# Nanobody substitutions against a cyanobacterial TIGR00725 family protein

Target, a TIGR00725 family protein from Cyanobacteriota: MVKIIVGVMGPGEQADSALQASAYRLGQAIAEAGWVLLTGGRNVGVMESASQGARASGGLTVGILPGCSTVNMSSAVDIPIITGLGDARNAINVLSSQVVVALGLGPGTASEIALALKAQKPLILLQPDHPTLAFWQRLSATPLTTADTVDAVIATIAQWVAGGTISPNSPTSH

Starting nanobody binder, numbered sequentially: DVQLQESGGGLVQAGGSLRLSCAASGSIDSFGIVGWWRQAPGKEREFVARINRKGKTYLADSVKGRFTISIDSAENTLALQMNRLKPEDTAVYYCFAVGGNAYWGQGTQVTVSS

The two are predicted to dock like this:
């Protein structure tokens, strides 16, 4: 059975303490749900806080690293994927995730949101401000999924898993 | 596969109380998260409450102070105690359980009359 991978995307160095607290709680909840956390793997901002939260709850963490080594990797990453692709690795972040959860805003996060929209990847925007939501909604043919809390993120993903939007396995067919 | 079955729904006057139960075909303690969603007529489904394996609870703002979620390990059930019910609590209530895979119950109707 393929595990459900939740990609968490958000600012690194510019993440404020409130955003980091939300990321930490999100990582905890993903781990509690039995899902795998995927981040860009660096030891800053949302990547660090989500990884630490998942580790605190015994979850499995994957880090998709931009460089050629584990330099600047979060200590809470269990499985490092070393790409050497720099910012181009953001496509791997998105495509490897069965659902993308984005919180906060920065150029890297924006690139991952755009890639998720283009790939038609299940996407949740956690606590987007009005201008940010309005911008992304103009680029999407369907209403974007938003959540005001980590609780709502988890319940939304659970609904998608149960409803078949996100599936660890396809039904066997003859 | 795990099956979830809700019970305890019904009609109640405003200000009243109901207790919903959700029985699982497997051990309820095997899930990392169990909880409740609801869907009112003409509205989107909304989160109500969840509880994790360590007993930590999370409730929607609209029900804080009125609803309590708990697990009865001896009876292998998830419960939602709903007090001081309001007409806006009228909805179909769905149990959910998450532990790698995710499972939903079929729902139970709660109707709060004014």
């Amino acid at each position: 059975m393929v595990k459900i991978i939740v990609g968490v995307m958000g600012p690194g160095e510019q993440a404020d303490s409130a955003l980091q607290a939300s990321a930490y709680r999100l990582g905890q909840a993903i781990a509690e749900a039995g899902w795998v956390l995927l981040t860009g793997g660096r030891n800053v901002g949302v990547m660090e806080s989500a990884s630490q939260g998942a580790r605190a709850s015994g979850g499995l963490t994957v880090g998709i690293l931009p460089g050629c080594s584990t330099v600047n990797m979060s200590s809470a990453v269990d499985i490092p994927i070393i790409t050497g692709l720099g910012d181009a690795r953001n496509a791997i972040n998105v495509l490897s995730s069965q659902v993308v959860v984005a919180l906060g805003l920065g150029p890297g996060t924006a690139s991952e949101i755009a890639l998720a929209l283009k790939a038609q990847k299940p996407l949740i925007l956690l606590q987007p401000d009005h201008p940010t939501l309005a911008f992304w909604q103009r680029l999407s043919a369907t209403p974007l999924t938003t959540a005001d809390t980590v609780d709502a993120v988890i319940a939304t993903i659970a609904q998608w898993v149960a409803g078949g939007t996100i599936s660890p396995n396809s039904p066997t067919s003859h | 596969d795990v099956q979830l079955q809700e019970s305890g729904g019904g009609l109640v006057q405003a200000g009243g109380s109901l207790r919903l139960s959700c029985a699982a075909s497997g051990s309820i303690d095997s899930f990392g998260i169990v909880g409740w969603w609801r869907q009112a007529p003409g509205k989107e489904r909304e989160f109500v409450a969840r509880i994790n394996r360590k007993g930590k609870t999370y409730l929607a703002d609209s029900v804080k102070g009125r609803f309590t979620i708990s697990i009865d390990s001896a009876e292998n059930t998830l419960a939602l105690q709903m007090n001081r019910l309001k007409p806006e609590d009228t909805a179909v209530y769905y149990c959910f359980a998450v532990g790698g895979n995710a499972y939903w119950g079929q729902g139970t109707q709660v109707t709060v009359s004014s």

All structures and effects on binding were predicted computationally, not measured.

## 1. Mutant R50→E

Binder R50, in CDR2, formed salt bridges with target E32 and D151. R50→E was expected to strengthen the complex, and this mutant became the incumbent. The binder shifted: E50 lay against target A155, while I33 moved from target E32 and A33 to I154 and A158. Reversing the charge probably favored a different fit along this target helix.

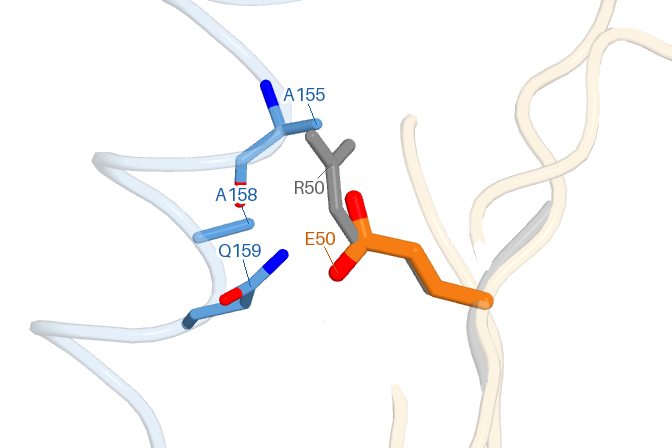
R50→E near target A155, A158 and Q159, with the old binder laid onto the new pose (old side chain gray, new orange, target blue). Each close-up shows one of several predicted models, with close polar atoms joined by dashes; some don't hold up in repeat predictions, and the text doesn't count them.

## 2. Mutant N101→E

Binder N101, in CDR3, rested on target P168. Predicted binding with N101→E was about equivalent to that of the incumbent, which was retained. E101 touched target M1, and binder G99 took over from G100 in hydrogen bonding to target W35, while the bond to target A33 disappeared. These changes apparently offset one another.

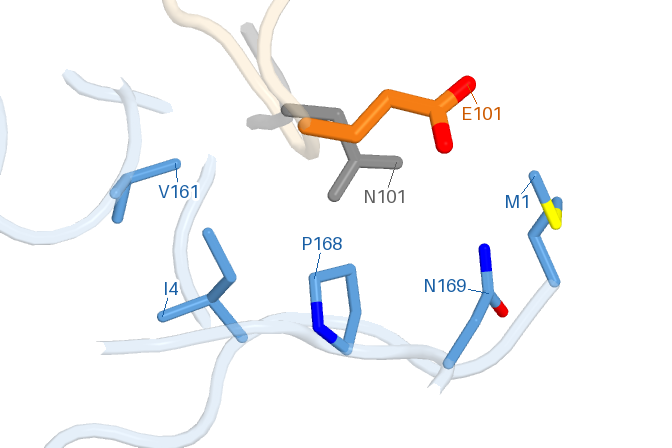
N101→E near target M1, I4 and P168.

## 3. Mutant N52→Q + Y58→N + A102→L

In CDR2, N52 grazed target D151, while Y58 contacted target D151, A152 and A155 and hydrogen bonded to the A152 backbone. In CDR3, A102 touched target A162. As modelled, the substitutions severely impaired binding and were discarded. No reliable pose emerged, so contacts could not identify the cause.

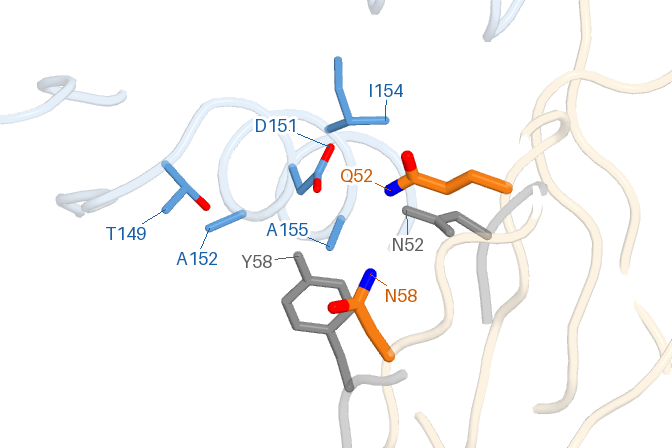
N52→Q + Y58→N near target D151, A152 and A155.

## 4. Mutant E50→V + G100→T + N101→V

Binder E50 touched target A155, binder G100 made backbone hydrogen bonds with target A33 and W35, and binder N101 touched target P168. Predicted binding worsened, and the incumbent stayed. In a shifted pose, V50 still met target A155, while T100 and V101 met target M1. Losing the hydrogen bonds of binder G100 and Y58 may have contributed, but no substitution was isolated.

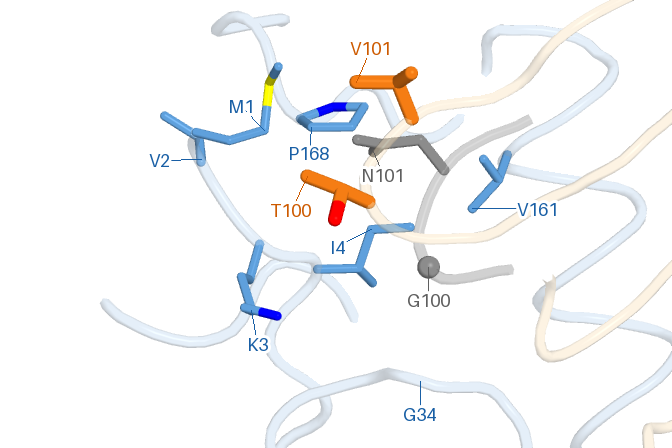
G100→T + N101→V near target M1, G34 and P168.

## 5. Mutant Y58→P

Binder Y58 lay across target D151, A152 and A155, hydrogen bonding to the A152 backbone. Y58→P was predicted to make the nanobody bind far worse and was rejected. The binder could not be placed reliably. Proline removed the aromatic ring and its hydroxyl, and may also have distorted the local backbone.

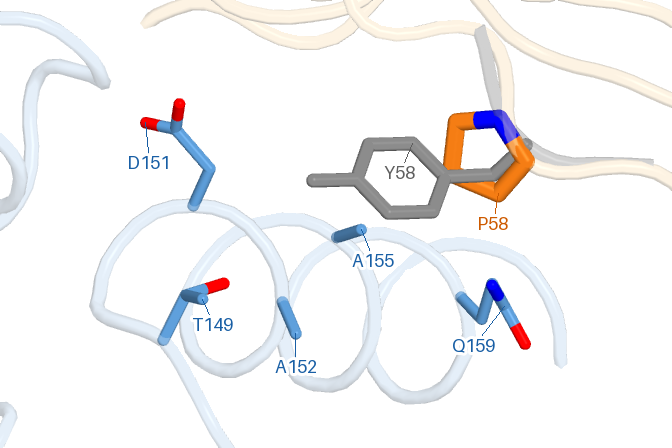
Y58→P laid onto the earlier design's pose, near target D151, A152 and A155.

## 6. Mutant I33→M + F96→I + G100→W

In CDR1, I33 contacted target I154 and A158. In CDR3, F96 contacted target A162, and G100 hydrogen bonded to target A33 and W35. Computed affinity stood below that of the incumbent, which remained. M33 added contact with target A155, I96 only brushed target A162, and W100 exchanged the glycine's hydrogen bonds for packing against target K3 and G34. That exchange was possibly unfavorable, although individual effects could not be separated.

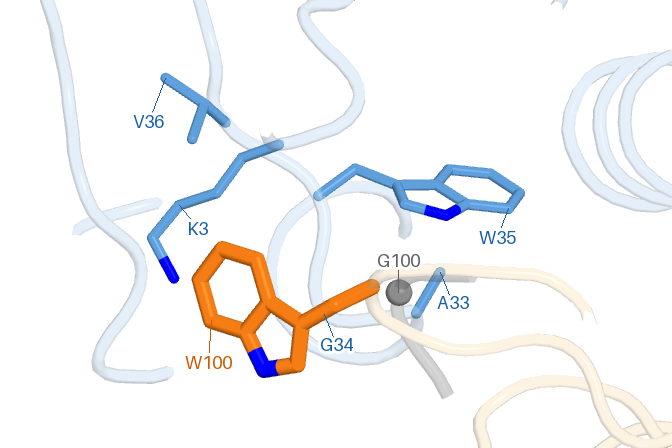
G100→W near target K3, G34 and W35.

## 7. Mutant E50→R + N101→Q + A102→G

Binder E50, N101 and A102 touched target A155, P168 and A162, respectively. The substitutions were expected to weaken the complex greatly and were not kept. No dependable pose was obtained. Restoring arginine, already disfavored in the first comparison, was a plausible contributor.

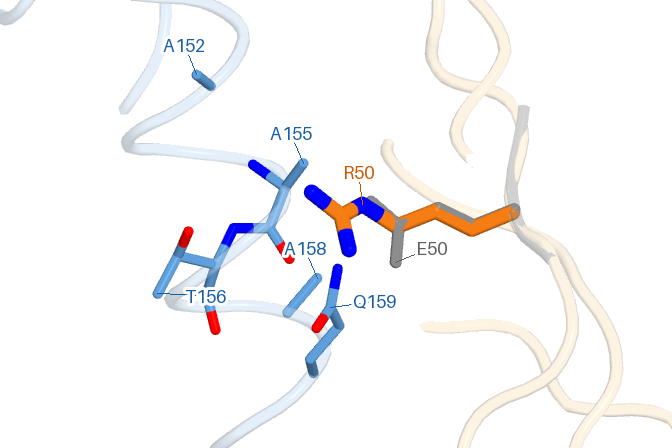
E50→R laid onto the earlier design's pose, near target A155, A158 and Q159.

## 8. Mutant F96→V

Binder F96, at the base of CDR3, pressed against target A162. Compared with the incumbent, F96→V was predicted to bind far better, and it was carried forward. V96 scarcely reached that alanine, but binder E50 gained a hydrogen bond to target Q159 and binder V98 met target A158. Removing the bulky ring probably let neighboring residues settle against the helix. Isoleucine had accompanied similar gains in mutant 6, suggesting that the penalty there arose elsewhere.

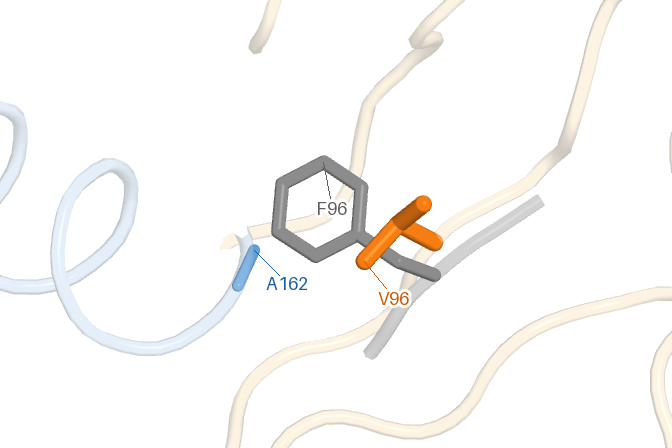
F96→V beside target A162.

## 9. Mutant N52→W + R53→A + G100→A

Binder N52 grazed target D151, binder R53 hydrogen bonded to the backbone of target E32, and binder G100 bonded to target A33 and W35. Predicted binding worsened sharply, and the mutant was dropped. W52 lay against target D151 and I154, A53 made no lasting contact, and A100 only skimmed target V2, I4 and P168. Both the added bulk and the lost hydrogen bonds could have mattered.

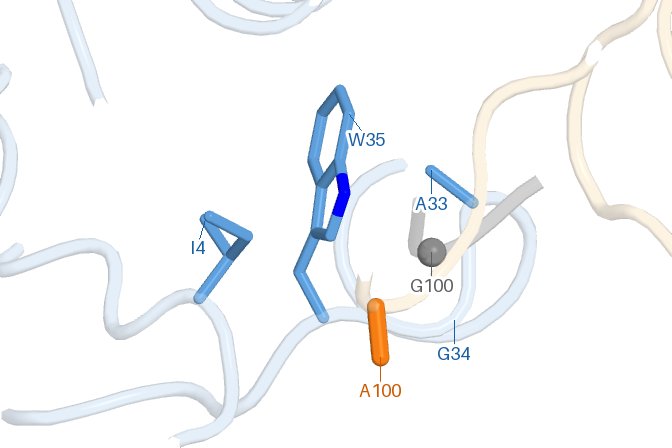
G100→A near target I4, A33 and W35.

## 10. Mutant E50→R

Binder E50 contacted target A155 and Q159, hydrogen bonding to the latter. E50→R alone made the nanobody bind far worse in the prediction, so glutamate stayed. The pose shifted, R50 met target I154, and framework W37 lost target Q159 and G163. The long, positive side chain seemed incompatible with the incumbent's fit along the helix.

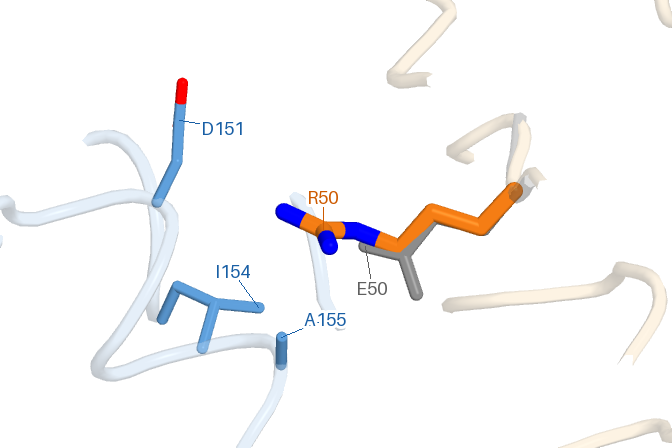
E50→R near target D151, I154 and A155, with the old binder laid onto the new pose.

## 11. Mutant N52→Y

Binder N52 made only marginal contact with target D151. N52→Y was predicted to make binding far worse and was set aside. Y52 packed against target D151 and I154, and binder R53 gained a salt bridge with target E32. However, binder K54 lost its salt bridge to target D151, and binder G100 lost its backbone hydrogen bonds. As perhaps with tryptophan, a large ring here appeared to disturb contacts elsewhere.

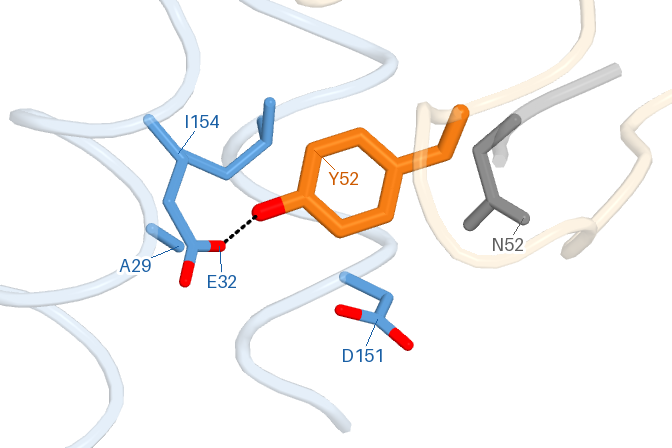
N52→Y near target E32, D151 and I154.

## 12. Mutant Y58→L

Binder Y58 rested on target A152 and A155 and hydrogen bonded to the A152 backbone. Computed affinity after Y58→L stood far below that of the incumbent, which was kept. L58 hardly reached target A155 and Q159, and binder E50 lost its bond to target Q159. Leucine apparently could not stand in for a flat ring bearing a polar group.

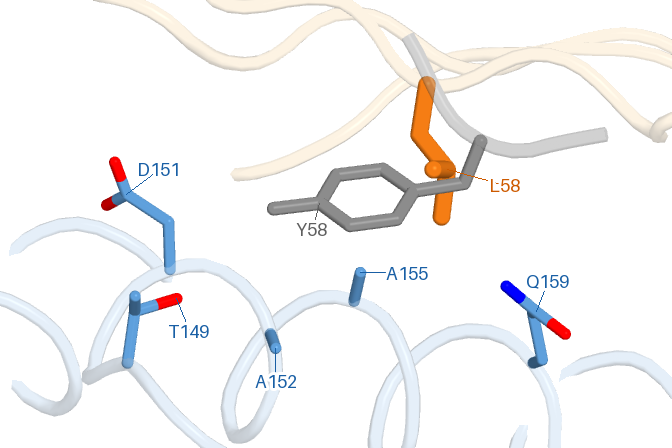
Y58→L near target A152, A155 and Q159.

## 13. Mutant I33→V + Y58→H + G100→N

Binder I33 touched target I154 and A158, binder Y58 engaged target A152 and A155, and binder G100 hydrogen bonded to target A33 and W35. The substitutions were expected to strengthen the complex, and all were carried forward. V33 retained target A158, H58 lay against target D151 and A155, and N100 contacted target K3 and I4, hydrogen bonding to the I4 backbone. Binder K54 switched its salt bridge from target D151 to E32, while binder E50 lost target Q159. Keeping a polar ring and bonding to the target's N-terminal segment may have helped, but neither effect was isolated.

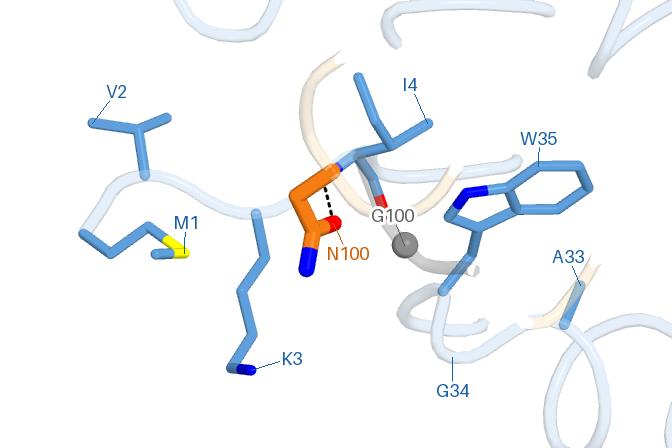
G100→N near target K3, I4 and W35.

## 14. Mutant E50→Y + V98→L + N100→G

Binder E50 touched target A155, binder V98 touched target A158 and V161, and binder N100 engaged target K3 and I4. Against the incumbent, predicted binding was worse, and the mutant was not adopted. Y50 hydrogen bonded to the backbone of target A155 and L98 added target A162, but G100 made only glancing contacts. The gains perhaps failed to repay the lost bond to target I4.

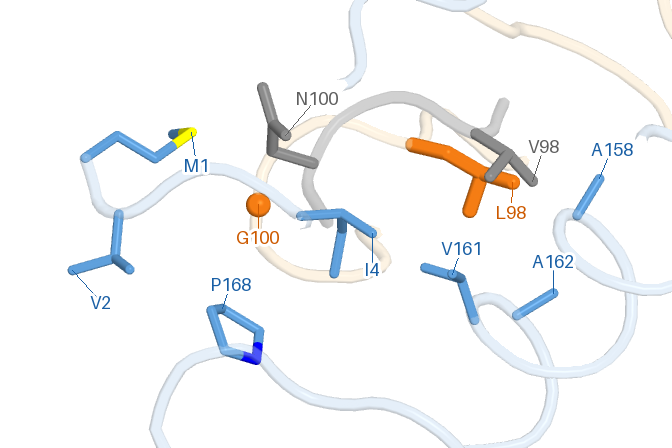
V98→L + N100→G near target I4, A158, V161 and A162.

## 15. Mutant R53→N + G99→L + N100→S

Binder R53 packed against target E32 and bonded to its backbone, binder G99 made a backbone hydrogen bond to target W35, and binder N100 engaged target K3 and I4. As modelled, the substitutions greatly impaired binding and were discarded. N53 and L99 preserved their positions' hydrogen bonds, and L99 added target G34, but S100 touched only target M1. Lost contacts at binder positions 53 and 100, or reduced loop flexibility, could have been responsible.

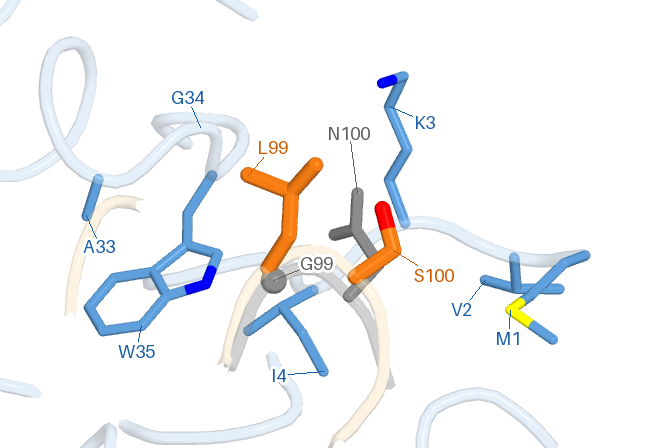
G99→L + N100→S near target M1, I4, G34 and W35.

## Final design and predicted preferences

The best design was mutant 13, carrying I33→V + R50→E + Y58→H + F96→V + G100→N. It was predicted to bind far better than the starting nanobody, with a confidently modelled interface.

Final sequence: DVQLQESGGGLVQAGGSLRLSCAASGSIDSFGVVGWWRQAPGKEREFVAEINRKGKTHLADSVKGRFTISIDSAENTLALQMNRLKPEDTAVYYCVAVGNNAYWGQGTQVTVSS

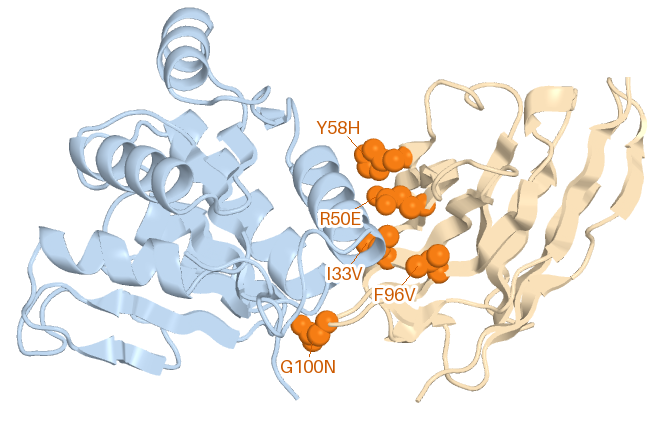
The final complex, with the target pale blue, the binder pale orange and side chains differing from the start as orange spheres.

The predictions favored a binder covering the alanine-rich target helix from D151 to G163. Compact binder residues V33, V98 and A102 met target A158, V161 and A162, while framework aromatics W37, F47 and W104 covered target Q159, A162 and G163. Polar contacts flanked this patch: binder R53 and K54 engaged target E32, and binder G99 and N100 hydrogen bonded to target W35 and I4, respectively.

The clearest preferences on the binder were glutamate over arginine at 50 and valine over phenylalanine at 96. Position 58 appeared to need a polar ring, either tyrosine or histidine, although H58, V33 and N100 were supported only in combination. The predictions argued against large aromatics at 52, proline or leucine at 58 and, less directly, substitutions that left position 100 without a hydrogen bond.